# Mutations at the interface of a nanobody with ClpS

The target was the ATP-dependent Clp protease adapter ClpS from Mycoplana: MSNKDTAVSPKAAAKLQRPRLYKVILINDDYTPREFVILVLRAVFRMSEDAGYRVMMTAHKMGTCVVVVCARDIAETKATEAVDLAKEAGFPLLFTTEPEG

The starting binder was a nanobody of 119 residues: EVQLVESGGGLVQPGGSLRLSCAASGRTSIISLFGWFRQAPGQEREFVALINRDDDNADYSDSAKGRFTISRDNAKNTVYLQMNSLKPEDTGVYFCAAFRLGPRLRVYWGQGTQVTVSS

Co-folded model of the target and the binder:
């Protein structure tokens, strides 16, 4: 948590004290096998097989899909874990993080 | 642990066929996906095919579609790759892979079997 503003109102300060949430976003690619994407979603993001399928299909159709919204450190850790698992298998599967809102 | 042993590689002429086998042993009940990968000299290992253990859903690389078929015999804990219409570009070491779904995803690799496609 970073406070870049030096003079904030009590309302702004209260907002800054709550952790800013981050989206983890699955990026579609043409090379990663469908079954592997679902496996990663189940393993790293604890999705059911059906939920993983729906996320994978949304990314396929729309180019991206939000996987989860959580605290920054959790989002970055899970995105890194997922990408590292894909790299071990030799796939270009990508999860990114960005602030919500 | 899981051990994987590939067999069935060899020398074949272009247009020929080979059937690779991968015998899995150890804690095979924890495996969720099986796959075949290959590596030509000086190149990175590349995906060929994957198969789901539970529902026989399969994925193929573009180079394998229409020519290769992955299959599984659950009773024998064996995964197969039927390779038809082989091309010199298919030459390489073929590795079996097994993917565990558990507290942590893990990939197990076999030692590989050589496939050589040449006149």
């Amino acid at each position: 948590m970073s406070n870049k503003d030096t003079a904030v109102s009590p309302k702004a300060a209260a907002k800054l004290q709550r952790p800013r949430l981050y989206k983890v976003i699955l990026i579609n690619d043409d090379y990663t096998p469908r079954e592997f994407v679902i496996l990663v979603l189940r393993a790293v993001f604890r999705m059911s097989e059906d939920a993983g399928y729906r996320v994978m299909m949304t990314a396929h159709k729309m180019g991206t899909c939000v996987v989860v919204v959580c605290a920054r450190d959790i989002a970055e850790t899970k995105a890194t874990e997922a990408v590292d698992l894909a790299k071990e298998a030799g796939f270009p599967l990508l999860f990114t993080t960005e602030p919500e809102g | 642990e899981v051990q994987l042993v590939e067999s069935g590689g060899g020398l074949v002429q272009p247009g020929g066929s080979l059937r690779l086998s991968c015998a899995a042993s150890g804690r095979t009940s924890i495996i969720s996906l099986f796959g075949w990968f290959r590596q030509a000299p000086g190149q990175e290992r590349e995906f060929v095919a994957l198969i789901n253990r539970d529902d026989d859903n399969a994925d193929y690389s573009d180079s394998a579609k229409g020519r290769f078929t992955i299959s599984r015999d659950n009773a024998k804990n064996t995964v197969y790759l039927q390779m038809n219409s082989l091309k010199p570009e298919d030459t390489g070491v073929y590795f079996c892979a097994a993917f565990r779904l558990g507290p942590r995803l893990r990939v197990y690799w076999g030692q590989g079997t050589q496939v050589t496609v040449s006149s």

Residues were numbered sequentially along each chain, without an antibody scheme. The site on ClpS was largely helical, with a hydrophobic patch (F36, L39, V40, A43, L85 and A89) among charged residues (R34, E35, R42, E49 and E88). Loops contributed P33, R46 and F91.

Each mutant was made from, and compared with, the best design so far, called the working design. Nothing was measured in the laboratory: all structures and outcomes were computed.

## D to T at position 59 and F to L at position 99

Once T59 and L99 were introduced, the predicted interaction was severely undermined. In CDR2, D59 had hydrogen-bonded to the backbone of target R34 and E35, while F99 in CDR3 had lain against target F36, L39 and A89. No reliable pose emerged, and either shortened reach or altered chemistry at these positions could have been responsible.

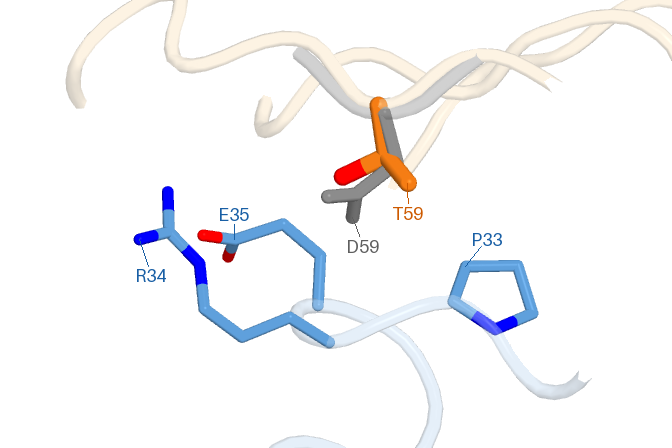
D to T at position 59, overlaid on the earlier pose, with the old side chain gray, the new one orange and target P33, R34 and E35 blue. Only one of the repeated predictions is pictured each time, with dashes for its possible hydrogen bonds; the discussion ignores those that don't recur across predictions.

## D to G at position 59 and L to Y at position 101

As a result of introducing G59 and Y101, predicted affinity fell steeply. Glycine had no side chain to accept the hydrogen bonds of D59, and tyrosine added bulk where L101 in CDR3 had met target L39, R42 and A43. The mutant could not be placed with confidence.

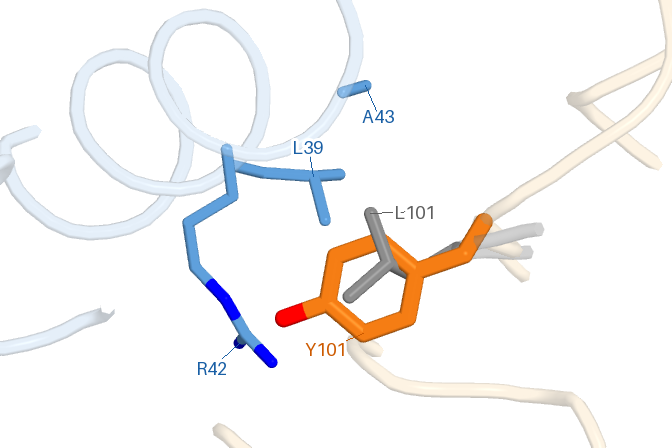
L to Y at position 101, overlaid on the earlier pose, with target L39, R42 and A43.

## D to E at position 55 and F to K at position 99

Within the binder, the change to E55 and K99 greatly decreased predicted affinity. Glutamate kept a negative charge in CDR2, where D55 had sat near target E49. Lysine brought a charge to a position facing the hydrophobic patch, plausibly the greater cost, although no dependable pose was available to support this.

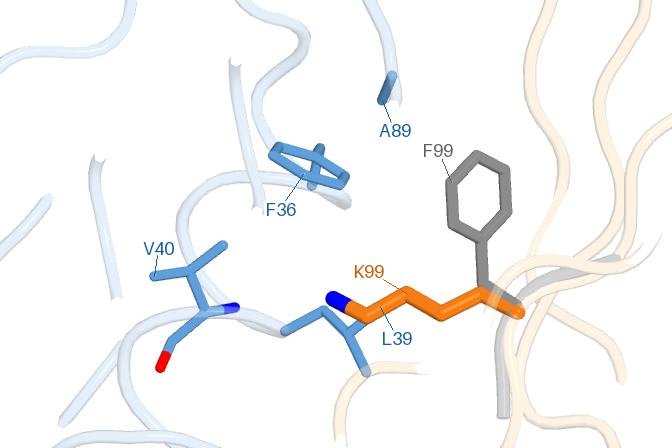
F to K at position 99, overlaid on the earlier pose, with target F36, L39, V40 and A89.

## F to V at position 99 and L to F at position 105

The mutant carrying V99 and F105 was predicted to bind far less tightly than the working design. L105 in CDR3 had touched target L39 and L85, adjoining the surface covered by F99. The pose became uncertain, suggesting that a ring at 105 could not replace the one at 99.

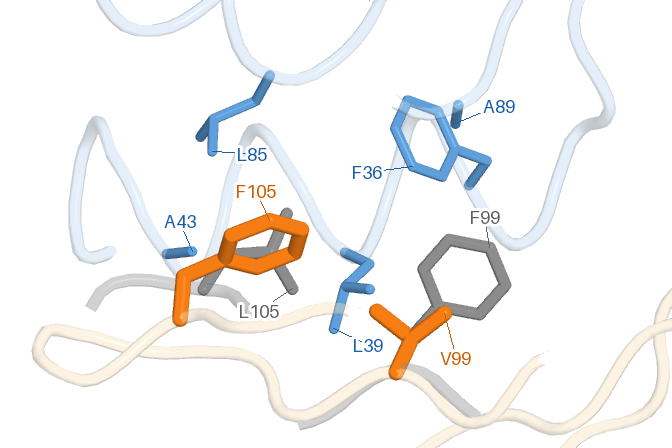
F to V at position 99 and L to F at position 105, overlaid on the earlier pose, with target F36, L39, A43, L85 and A89.

## L to Y at position 101

Once Y101 was introduced alone, the predicted interaction was essentially preserved. Tyrosine met target L39, R42 and A43 just as leucine had, which pointed to glycine at 59 as the likely liability in the earlier pair. The working design retained L101.

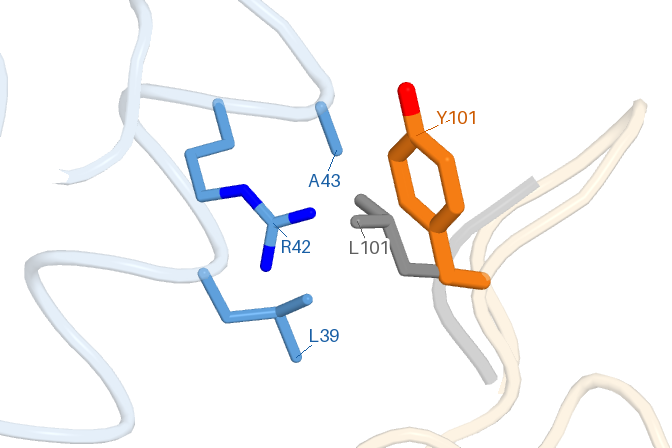
L to Y at position 101, with target L39, R42 and A43.

## L to Y at position 33 and L to R at position 50

As a result of introducing Y33 and R50, predicted affinity dropped sharply. Binder L33 in CDR1 had rested on target E35 and L39, and L50 in CDR2 on target P33. No convincing pose was found; larger, more polar side chains may have fitted these spaces poorly.

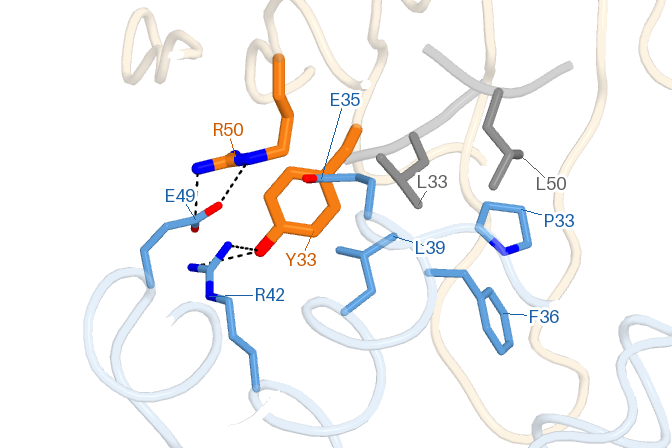
L to Y at position 33 and L to R at position 50, with target P33, E35, F36, L39, R42 and E49.

## F to W at position 99

Within the binder, the change to W99 greatly increased predicted affinity. Tryptophan kept the contacts with target F36 and L39 but gave up A89, which framework F37 now reached. Binder L33 gained target F36, and N52 in CDR2 hydrogen-bonded to target E49. The broader ring seemed to seat the whole binder better. This mutant became the working design.

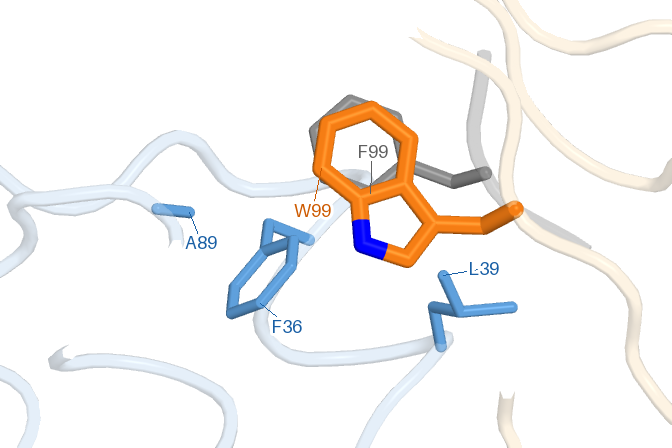
F to W at position 99, with target F36, L39 and A89.

## L to S at position 50 and L to T at position 101

The mutant carrying S50 and T101 was expected to bind far less tightly than the working design. Small polar residues replaced leucines that had covered target P33 and the L39, R42 and A43 surface, respectively. Lost hydrophobic contact was a reasonable explanation, though no trustworthy pose was obtained.

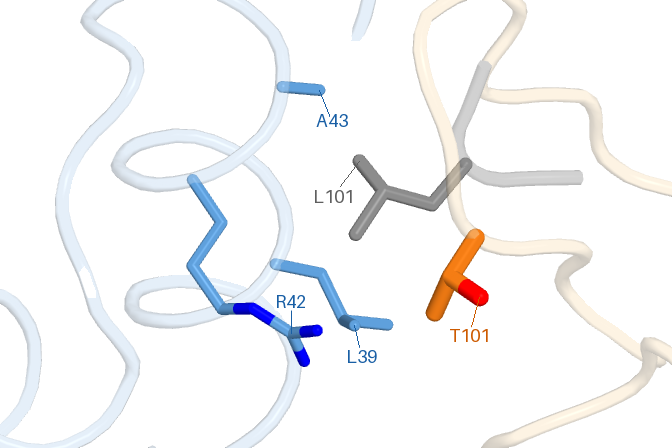
L to T at position 101, with target L39, R42 and A43.

## D to R at position 59 and L to S at position 101

Once R59 and S101 were introduced, the predicted interaction was badly undermined. Arginine could not accept backbone hydrogen bonds as D59 had, and serine offered little surface to target L39 and A43. The pose was unresolved, and the two effects could not be separated.

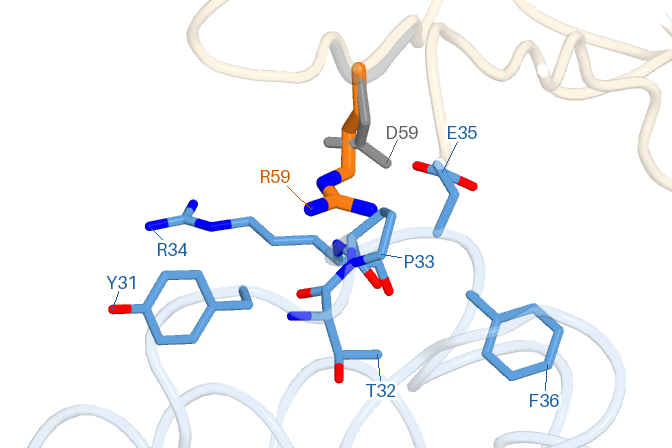
D to R at position 59, overlaid on the earlier pose, with target Y31, T32, P33, R34, E35 and F36.

## L to V at position 101

As a result of introducing V101, predicted affinity decreased. Valine still touched target L39 but no longer R42 or A43, and the backbone of binder P103 lost a hydrogen bond to target R46. Since tyrosine had been tolerated, this position appeared to need reach as well as hydrophobicity.

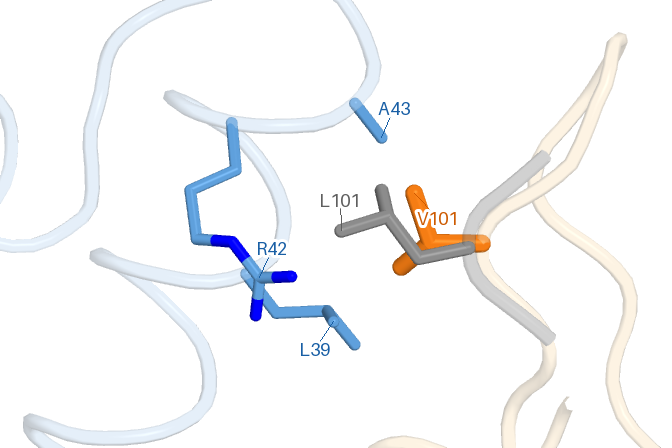
L to V at position 101, with target L39, R42 and A43.

## N to S at position 57 and R to T at position 100

Within the binder, the change to S57 and T100 increased predicted affinity. In CDR2, serine stayed against target E35 without the hydrogen bond asparagine had made, and neither residue at 100 in CDR3 held a persistent target contact. The bond from binder P103 to target R46 disappeared here too, so it was apparently dispensable. The contacts did not explain the gain, but both mutations entered the working design.

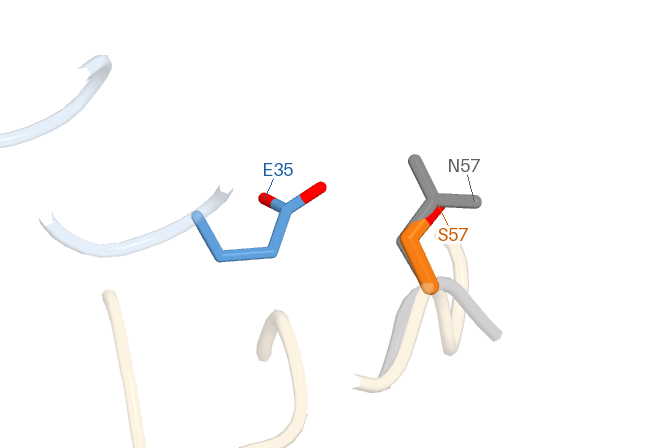
N to S at position 57, with target E35.

## L to R at position 33 and L to M at position 50

The mutant carrying R33 and M50 was predicted to bind far less tightly than the working design. Arginine formed salt bridges with target E35 and E49, but lost target F36 and approached the like charge of target R42. Methionine left target P33 for E35 and F36. The new salt bridges apparently could not offset the disturbed packing and repulsion.

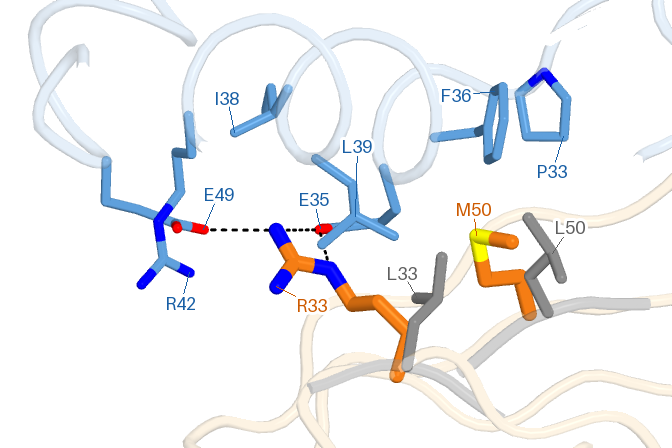
L to R at position 33 and L to M at position 50, with target P33, E35, F36, I38, L39, R42 and E49.

## L to I at position 33 and D to I at position 59

Once I33 and I59 were introduced, the predicted interaction was greatly weakened. The binder shifted, placing I33 on target L39, A43 and L85, and I59 on target E35, F36 and L39 without backbone hydrogen bonds. Binder D55 and S57 picked up target R42, but F37 lost target F91, and both F47 and L50 lost target P33. This was consistent with D59 anchoring the orientation, although I33 may have contributed.

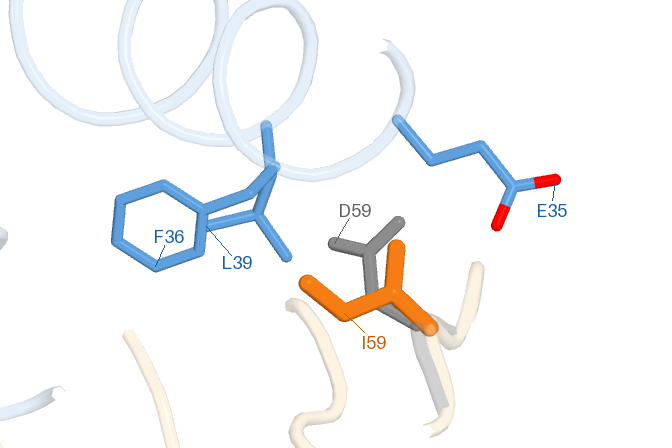
D to I at position 59, with the old binder overlaid on the new pose beside target E35, F36 and L39.

## S to E at position 32 and V to L at position 107

As a result of introducing E32 and L107, predicted affinity increased. In CDR1, serine had only grazed target L39 and R42, whereas glutamate lay against L39 and formed a salt bridge with R42. In CDR3, leucine extended valine's contact with target E88 to A89. Elsewhere, binder L50 gained target E35, D59 no longer crowded its charge, and N52 lost its bond to target E49. Either mutation could have helped, and both joined the working design.

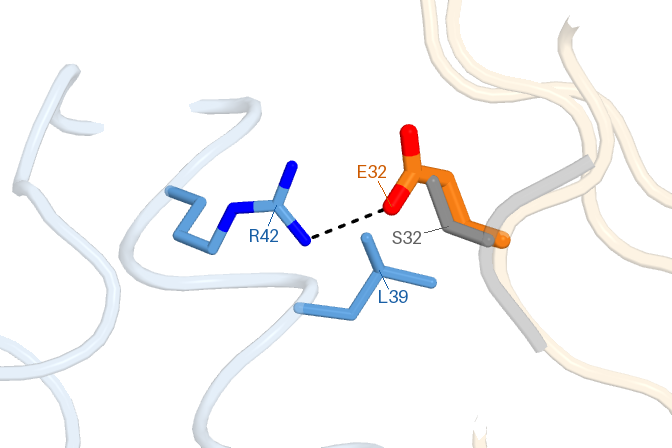
S to E at position 32, with target L39 and R42.

## L to F at position 33 and P to W at position 103

Within the binder, the change to F33 and W103 markedly decreased predicted affinity. Phenylalanine kept target E35 and L39 but lost F36, while tryptophan in CDR3, like proline, merely brushed target R46. Binder L50 and N52 both lost their hold on target E35. The ring at 33 may have displaced its neighbours, or removing proline may have loosened CDR3.

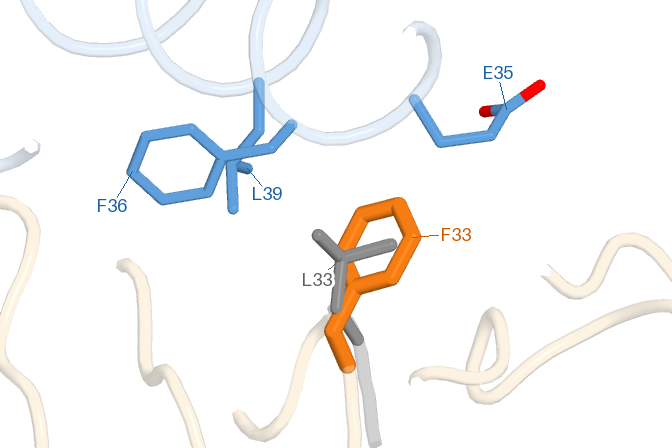
L to F at position 33, with target E35, F36 and L39.

## D to E at position 59 and L to Y at position 107

The mutant carrying E59 and Y107 was expected to bind less tightly than the working design. Glutamate preserved the backbone hydrogen bonds but brought its charge near target E35, while tyrosine kept target E88 and lost A89. Either change could have accounted for the decline.

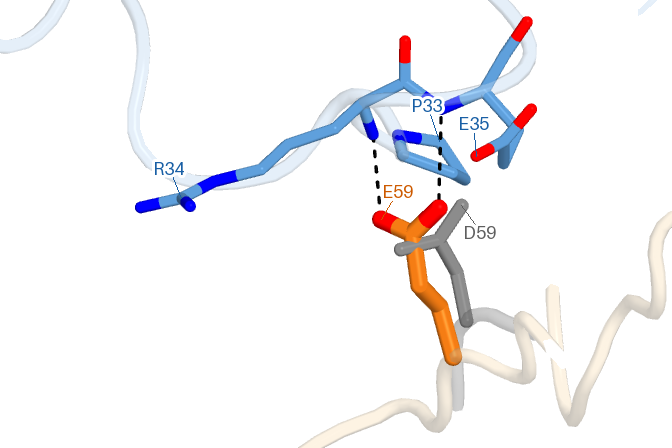
D to E at position 59, with target P33, R34 and E35.

## The final design

The best design overall carried E32, S57, W99, T100 and L107, and was predicted to bind far better than the starting nanobody, with a confidently modelled interface.

Its sequence was: EVQLVESGGGLVQPGGSLRLSCAASGRTSIIELFGWFRQAPGQEREFVALINRDDDSADYSDSAKGRFTISRDNAKNTVYLQMNSLKPEDTGVYFCAAWTLGPRLRLYWGQGTQVTVSS

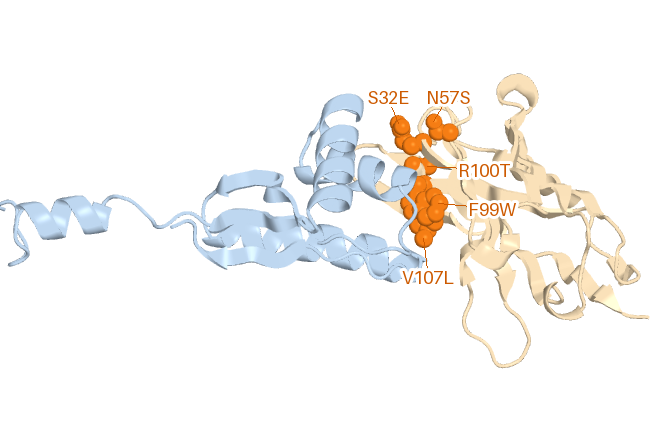
The final complex, with the target pale blue, the binder pale orange and side chains differing from the start as orange spheres.

## What the predictions favored

The predictions favored a large aromatic residue at binder position 99, best of all tryptophan, over target F36 and L39. Around it they favored leucines at 33, 50, 105 and 107, with framework F37 and F47 covering target A89, F91 and P33. Position 101 suited a side chain long enough to reach target A43, whether leucine or tyrosine. The preferred polar contacts were aspartate at 59, bonded to the backbone of target R34 and E35, and glutamate at 32, paired with target R42.

The changes to avoid were smaller or charged residues at 99, short ones at 101, and replacement of binder L33, L50 or D59, even by residues offering new salt bridges. Only the gain from W99 and the preferences among L, Y and V at 101 rested on single mutations; the rest was inferred from pairs and modelled contacts.